Scientist: The target is Spherulin-3A from Physarum polycephalum: MSVCKGVSGNPAKGEVFLYKHVNFQGDSWKVTGNVYDFRSVSGLNDVVSSVKVGPNTKAFIFKDDRFNGNFIRLEESSQVTDLTTRNLNDAISSIIVATFESA

The starting design is an antibody Fv, with each chain numbered sequentially: VH: EVQLVESGGGLVQPGGSLRLSCAASGFTFSKAAMNWVRQAPGKGLEWVGEIRSKANGYTTHYAESVKGRFTISRDDSKNSLYLQMNSLKTEDTAVYYCARNAYLNLPELLRFGAIDPWGQGTTVTVSS VL: DIVMTQTPLSLSVTPGQPASISCKSSQSLVNRFGLILLNWVLQKPGQSPQRLIYEVSKRASGVPDRFSGSGSGTDFTLKISRVEAEDVGVYYCMQGYGLPTFGQGTKLEIK

The predicted pose of the binder on its target:
Amino acid sequence: MSVCKGVSGNPAKGEVFLYKHVNFQGDSWKVTGNVYDFRSVSGLNDVVSSVKVGPNTKAFIFKDDRFNGNFIRLEESSQVTDLTTRNLNDAISSIIVATFESA
Amino acid sequence: EVQLVESGGGLVQPGGSLRLSCAASGFTFSKAAMNWVRQAPGKGLEWVGEIRSKANGYTTHYAESVKGRFTISRDDSKNSLYLQMNSLKTEDTAVYYCARNAYLNLPELLRFGAIDPWGQGTTVTVSS
Amino acid sequence: DIVMTQTPLSLSVTPGQPASISCKSSQSLVNRFGLILLNWVLQKPGQSPQRLIYEVSKRASGVPDRFSGSGSGTDFTLKISRVEAEDVGVYYCMQGYGLPTFGQGTKLEIK
């Protein structure tokens, strides 16, 4: 299962935390894999307002399902406190979560 | 620590066959696209082919120079990558490296190769 | 196939002096997500290749900051600000936009 509801602290490697409200508030989800359509996860579609990305993790968050539409790329250990600054507030429908490791 | 260890190299006559193996550890092998890259004596690097993850259907792609003669396979339960080489030619003489796509968990639509890490290589000599 | 052309094919550098290697691609390496999929790989004498630079300018873990990469969609440069004896080897650019291809390699030697 690539999505679990509820988080605490900061994301580990391979994890992305999604939050319903800005500034990492409200309902939250831990994402550890690609999600082609947020409608497949109860309560997640079109509600996300802030995001944290774990170390050694790159995330691509998309307006439309199946990795379509407007998107942003989030580098490792980055955060977005308010997705309205990126024109993606309450609009995210899919995510790519890619991890990388140094040799 | 990520490790890739190749084996199965050796001397083979033209027209012969050889199977290379690569044992992987230190990462979730099933999430990684894997590559073979070769280097002929005194020459540069040449990509041989790839096999994608289970999530991407284990699809394979090959360099034109080996297409139809080489087959890449994997066994995720053994963390192992394989290269079956048939109809070998003298120009296939090279050190063969097992190598990983640097990013894990890539979806099928995200086309890119970034190769890290590389194994130590195994030598294949095709000679009469 | 995307052709990668490196210049020079060899260079000899006095320790402490800078070095610069050019790599040109036959087409843009910018993918649909705005990633520029140009890598630099170093093969030291007697060793397997190792990743040096990815996404044009990002250093792999453990790579000293005297190495820097730059470039656009088709023209790329690797610079070593002050060459050290441990930097000897062959440098390859590699594109990951399509099926991977490498430049011819640039041999770096100490004068």
């Amino acid at each position: 299962m690539s999505v679990c509801k509820g988080v605490s602290g900061n994301p580990a490697k391979g994890e992305v935390f999604l939050y319903k409200h800005v500034n990492f508030q409200g309902d939250s989800w831990k994402v550890t894999g690609n999600v082609y359509d947020f409608r497949s996860v109860s309560g997640l579609n079109d509600v996300v307002s802030s995001v944290k990305v774990g170390p050694n993790t790159k995330a691509f968050i998309f307006k439309d399902d199946r990795f379509n539409g407007n998107f942003i790329r989030l580098e490792e250990s980055s955060q977005v406190t308010d997705l309205t600054t990126r024109n993606l507030n309450d609009a995210i429908s899919s995510i790519i979560v890619a991890t990388f490791e140094s040799a | 620590e990520v490790q890739l260890v190749e084996s199965g190299g050796g001397l083979v006559q033209p027209g012969g066959s050889l199977r290379l193996s690569c044992a992987a550890s230190g990462f979730t092998f099933s999430k990684a696209a894997m590559n073979w890259v070769r280097q002929a004596p005194g020459k540069g690097l040449e990509w041989v082919g790839e096999i994608r993850s289970k999530a991407n259907g284990y699809t394979t792609h090959y360099a034109e120079s080996v297409k139809g003669r080489f087959t890449i396979s994997r066994d995720d339960s053994k963390n192992s990558l394989y290269l079956q080489m048939n109809s070998l030619k003298t120009e296939d003489t090279a050190v063969y490296y097992c190598a990983r796509n640097a990013y894990l968990n890539l979806p099928e639509l995200l086309r890119f190769g970034a190769i890290d890490p590389w194994g130590q290589g195994t030598t294949v000599t095709v000679s009469s | 196939d995307i052709v990668m052309t490196q210049t020079p094919l060899s260079l000899s550098v006095t320790p402490g002096q800078p070095a610069s290697i050019s790599c040109k691609s036959s087409q843009s390496l910018v993918n649909r997500f705005g990633l520029i999929l140009l890598n630099w790989v170093l093969q030291k004498p007697g060793q397997s290749p190792q990743r040096l630079i990815y996404e044009v300018s990002k250093r792999a873990s453990g790579v000293p900051d005297r190495f820097s990469g730059s470039g656009s969609g088709t023209d790329f440069t690797l610079k070593i600000s002050r060459v050290e004896a441990e930097d000897v080897g062959v440098y390859y650019c590699m594109q990951g936009y399509g099926l991977p291809t490498f430049g011819q390699g640039t041999k770096l030697e100490i004068k």

How does it sit on the target?

Colleague: In CDR-H3, heavy Y103 lies against target K58 and F100, heavy L104 pairs its backbone with target T99, and heavy P107 rests on target F67 and I96. In CDR-L1, light F33 meets an aromatic patch of target F60, F62 and F71. Light E55 and K58 form salt bridges with target K58 and E75, respectively. All structures and outcomes here come from computer predictions, with nothing measured in a lab.

Scientist: What does heavy L104R do, given the leucine's backbone hydrogen bond to target T99?

Colleague: Predicted affinity is about the same, so the start remains the parent sequence. The arginine keeps that bond, leans on target T99 and forms a salt bridge with target E101. Light R32 loses its bond to target F67, however, and an exposed salt bridge may barely repay the cost of shedding water.

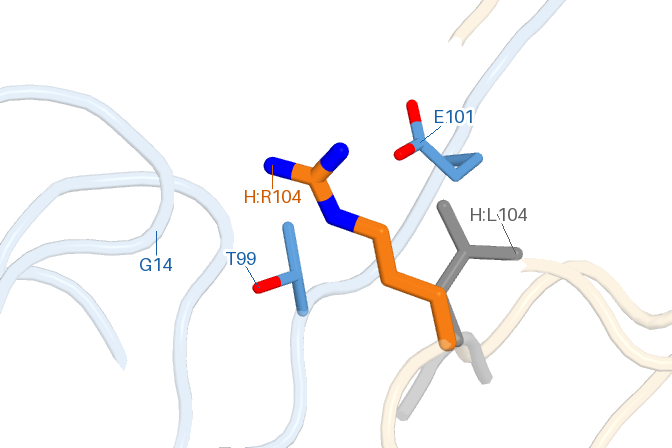
Heavy L104R near target G14, T99 and E101, with the old side chain gray, the new one orange and target residues blue. Throughout, dashed lines are the polar contacts of just the one model drawn; the discussion ignores those that don't recur across predictions.

Scientist: Light L35 touches target F60 and R73. How does light L35E fare?

Colleague: It leaves predicted affinity essentially unchanged and is not kept. The glutamate bridges to target K58 and R73, but gives up target F60 and sits near the like charge of target E75. Those effects may cancel.

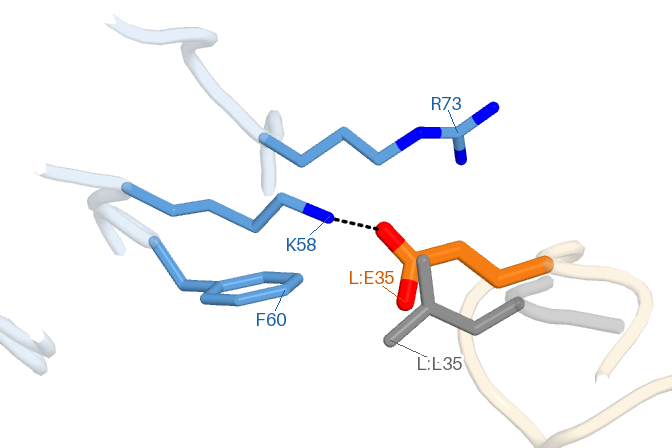
Light L35E with target K58, F60 and R73.

Scientist: What about light R32P, where the arginine hydrogen-bonds to the backbone of target F67?

Colleague: That candidate has slightly lower predicted affinity, so the parent sequence stands. Proline cannot donate the bond and only grazes target F71, while light F33 slips off target F60. Either loss could account for the small cost.

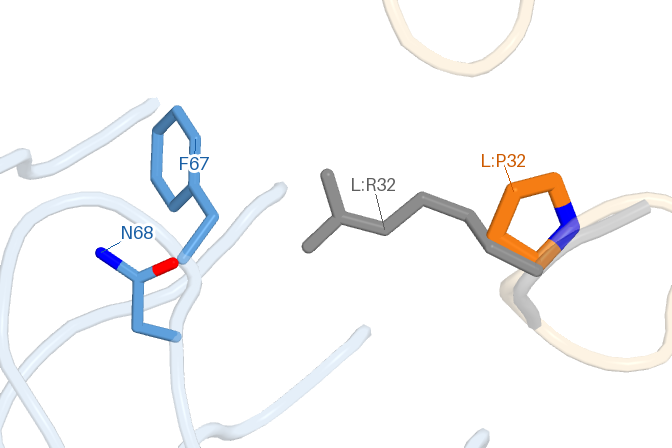
Light R32P beside target F67 and N68.

Scientist: Heavy Y103 lies against target K58 and F100. What happens with heavy Y103W?

Colleague: Predicted affinity is higher, and this becomes the parent sequence. Tryptophan keeps both partners and reaches target A98, while heavy A102 gains a backbone hydrogen bond with target E101. The larger ring probably covers this surface more fully, including the nonpolar stem of the lysine.

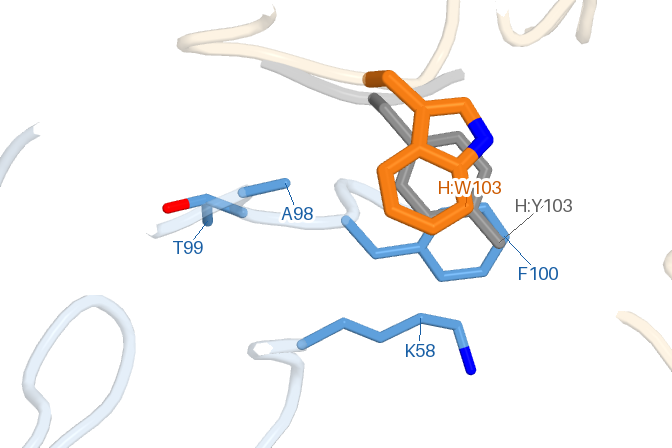
Heavy Y103W with target K58, A98, T99 and F100.

Scientist: Heavy A102 now touches target F100 and pairs backbones with target E101. And heavy A102P?

Colleague: The edit gives higher predicted affinity and is carried forward. Proline preserves the backbone bond and rests against target E101 instead of F100. Its ring restricts the backbone, which may hold the loop in a shape suited to that pairing.

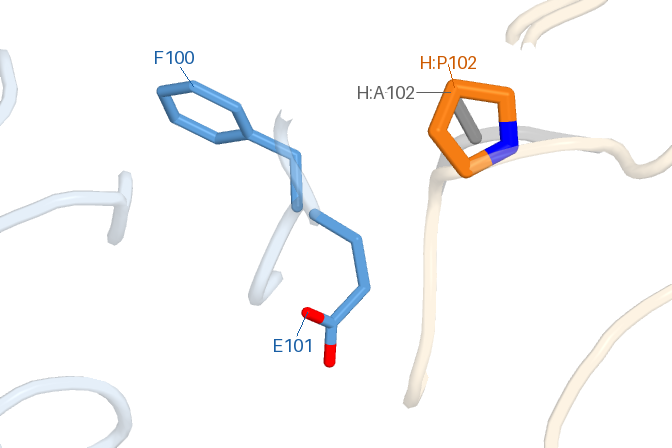
Heavy A102P next to target F100 and E101.

Scientist: Light F33 sits on the aromatic patch, with a backbone hydrogen bond to target R73. What comes of light F33L?

Colleague: Predicted affinity is lower, so phenylalanine stays. Leucine still reaches target F60, F62 and F71, but the backbone bonds from this position and light G34 to target R73 disappear. A flat ring probably fits the patch better and helps position the loop.

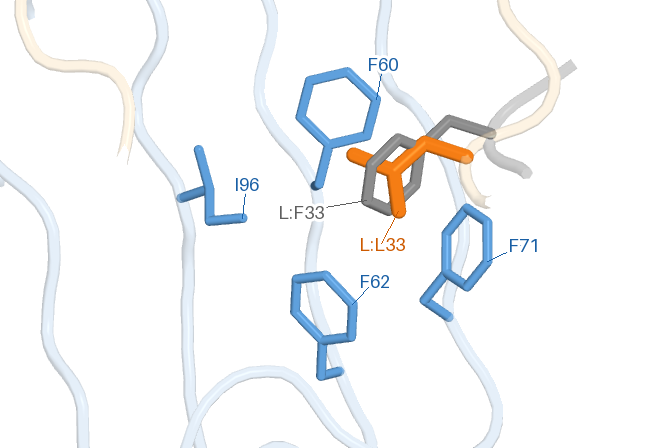
Light F33L among target F60, F62, F71 and I96.

Scientist: Heavy W103 covers target K58, A98 and F100. With the proline in place, what does the reversal, heavy W103Y, do?

Colleague: It lowers predicted affinity, and the parent sequence keeps tryptophan. Tyrosine holds only target F100, and several light chain contacts fall away. The proline apparently cannot substitute for the larger ring's reach.

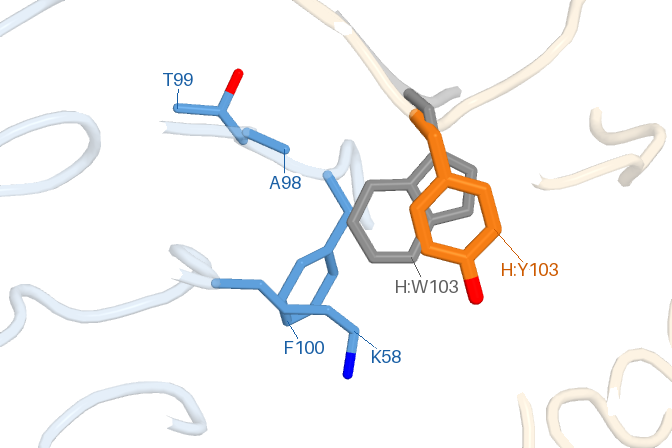
Heavy W103Y with target K58, A98, T99 and F100.

Scientist: Back at the aromatic patch, how does light F33Y compare?

Colleague: The candidate is level with the parent sequence in predicted affinity and is not adopted. Tyrosine retains the contacts with target F60, F62 and F71 and the backbone bond to target R73. Together with the leucine result, this suggests that the ring matters and the hydroxyl is merely tolerated.

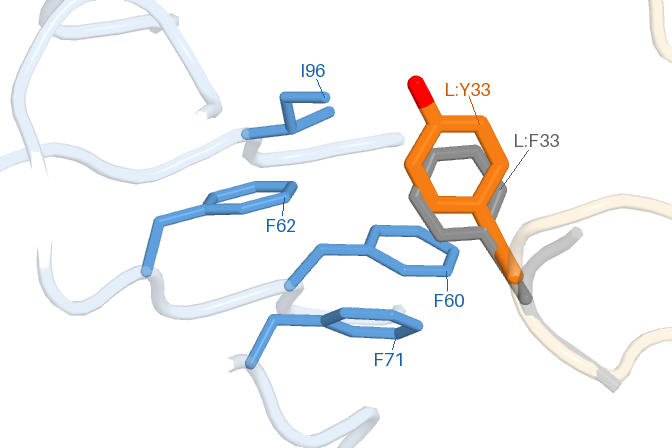
Light F33Y among target F60, F62, F71 and I96.

Scientist: Heavy A32, in CDR-H1, has no lasting contact with the target. What about heavy A32Y?

Colleague: Predicted affinity comes out higher, and the tyrosine joins the parent sequence. It lies against target E101 and hydrogen-bonds to it, while light R51 gains a bond to that glutamate's backbone. The longer side chain likely spans a gap that alanine leaves open.

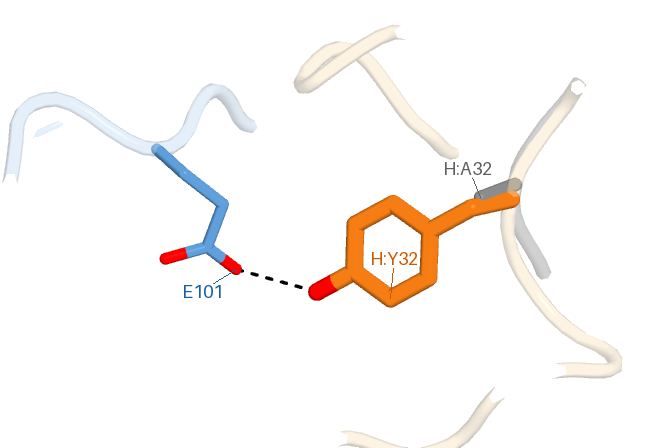
Heavy A32Y beside target E101.

Scientist: Heavy W103 now touches target K58, A98, T99 and F100. What follows from heavy W103I?

Colleague: Predicted affinity is far lower, so tryptophan remains. Isoleucine reaches only target F100, and heavy R100 and P102 no longer press against target E101. Being hydrophobic seems insufficient here, since a short, branched side chain cannot cover the same area as a broad ring.

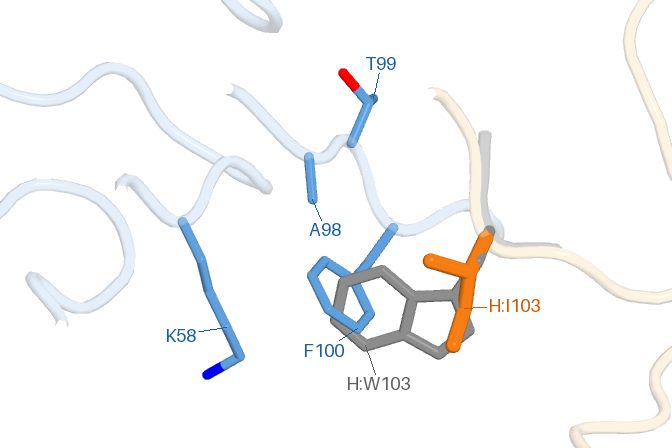
Heavy W103I with target K58, A98, T99 and F100.

Scientist: Further along CDR-H3, heavy F112 rests on target F60. How does heavy F112W do?

Colleague: This candidate is set aside, with much lower predicted affinity. Tryptophan still touches target F60, so the contacts do not explain the drop. The site may simply have too little room for a larger ring.

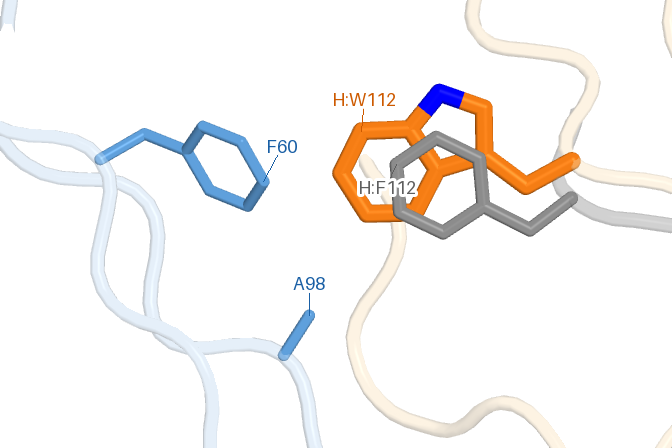
Heavy F112W near target F60 and A98.

Scientist: Heavy P102 leans on target E101 and pairs with its backbone. What if it is reverted with heavy P102A?

Colleague: Alanine gives lower predicted affinity, so proline is retained. The backbone bond survives, but neither this residue nor heavy R100 nestles against target E101, and heavy N105 and P107 lose target N34. Such scattered losses fit the idea that proline organizes the loop.

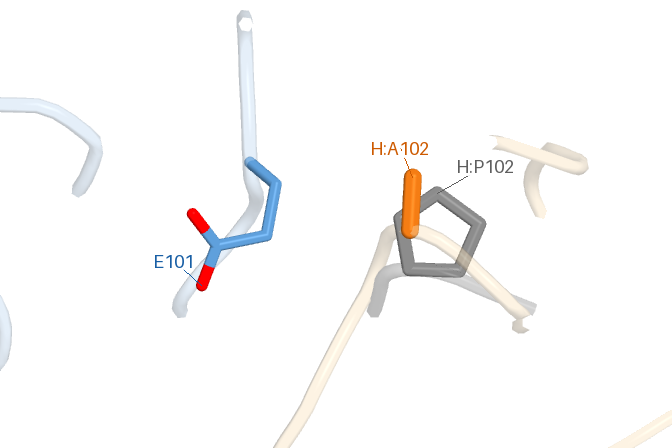
Heavy P102A beside target E101.

Scientist: Heavy L104 now touches target T99 as well as bonding to its backbone. What does heavy L104R do in this parent sequence?

Colleague: Here predicted affinity is slightly higher, and the edit is kept. Arginine retains only the backbone bond, with no salt bridge to target E101, while light Y54 gains contact with target S102. Since the same edit is neutral in the starting design, the small benefit may be indirect and dependent on its neighbours.

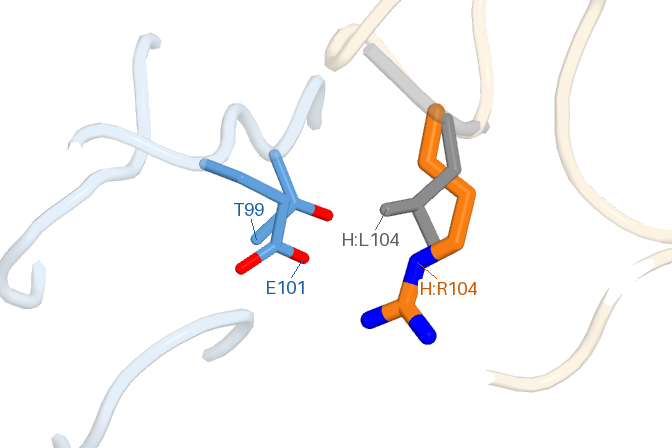
Heavy L104R with target T99 and E101.

Scientist: Heavy Y32 both lies against target E101 and hydrogen-bonds to it. What is the effect of heavy Y32F?

Colleague: Predicted affinity hardly moves, and tyrosine stays. Phenylalanine keeps the ring contact without the hydrogen bond, suggesting that the ring supplies most of the benefit. Heavy R104 also gains a salt bridge with target E101, though, and light S61 loses target S102 and A103, so other shifts could mask the hydroxyl's contribution.

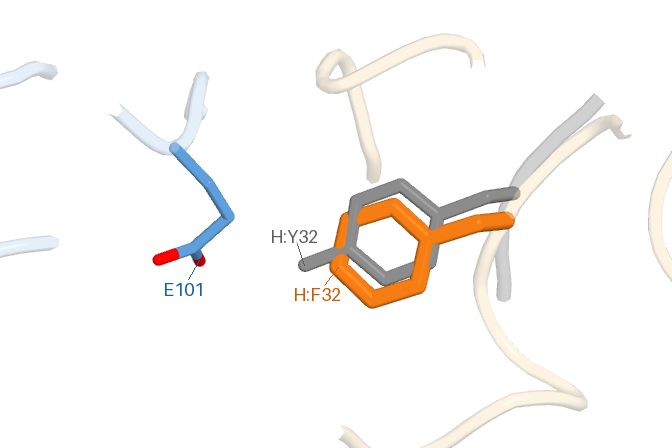
Heavy Y32F beside target E101.

Scientist: Which design comes out best overall?

Colleague: The one carrying heavy A32Y, A102P, Y103W and L104R, with the light chain unchanged. Its predicted affinity is far higher than the start's, and its interface is modelled with confidence. Its sequence is: VH: EVQLVESGGGLVQPGGSLRLSCAASGFTFSKYAMNWVRQAPGKGLEWVGEIRSKANGYTTHYAESVKGRFTISRDDSKNSLYLQMNSLKTEDTAVYYCARNPWRNLPELLRFGAIDPWGQGTTVTVSS VL: DIVMTQTPLSLSVTPGQPASISCKSSQSLVNRFGLILLNWVLQKPGQSPQRLIYEVSKRASGVPDRFSGSGSGTDFTLKISRVEAEDVGVYYCMQGYGLPTFGQGTKLEIK

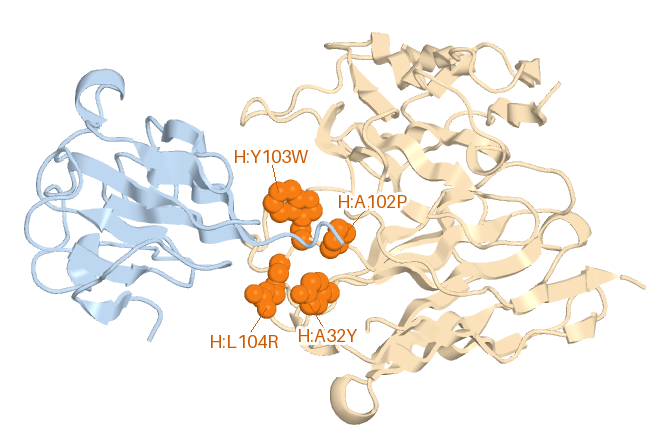
The whole final complex, with the target pale blue, the binder pale orange and side chains that differ from the start as orange spheres.

Scientist: So what does this target want from a binder?

Colleague: The predictions favor close coverage of the target stretch from A98 to E101. That means tryptophan at heavy 103, spanning target K58, A98 and F100, with proline at heavy 102 and an aromatic ring at heavy 32, both against target E101. Heavy 104 holds target T99 through its backbone, with at most a slight preference for arginine over leucine. Around target F60, they favor phenylalanine or tyrosine at light 33 and phenylalanine at heavy 112.

The clearest things to avoid are isoleucine at heavy 103 and tryptophan at heavy 112. Tyrosine at heavy 103, alanine at heavy 32 or 102 and leucine at light 33 also lower predicted affinity, as does proline at light 32, slightly. Added salt bridges bring no clear predicted gain, so matching each ring's size to its site appears to matter more than adding charge.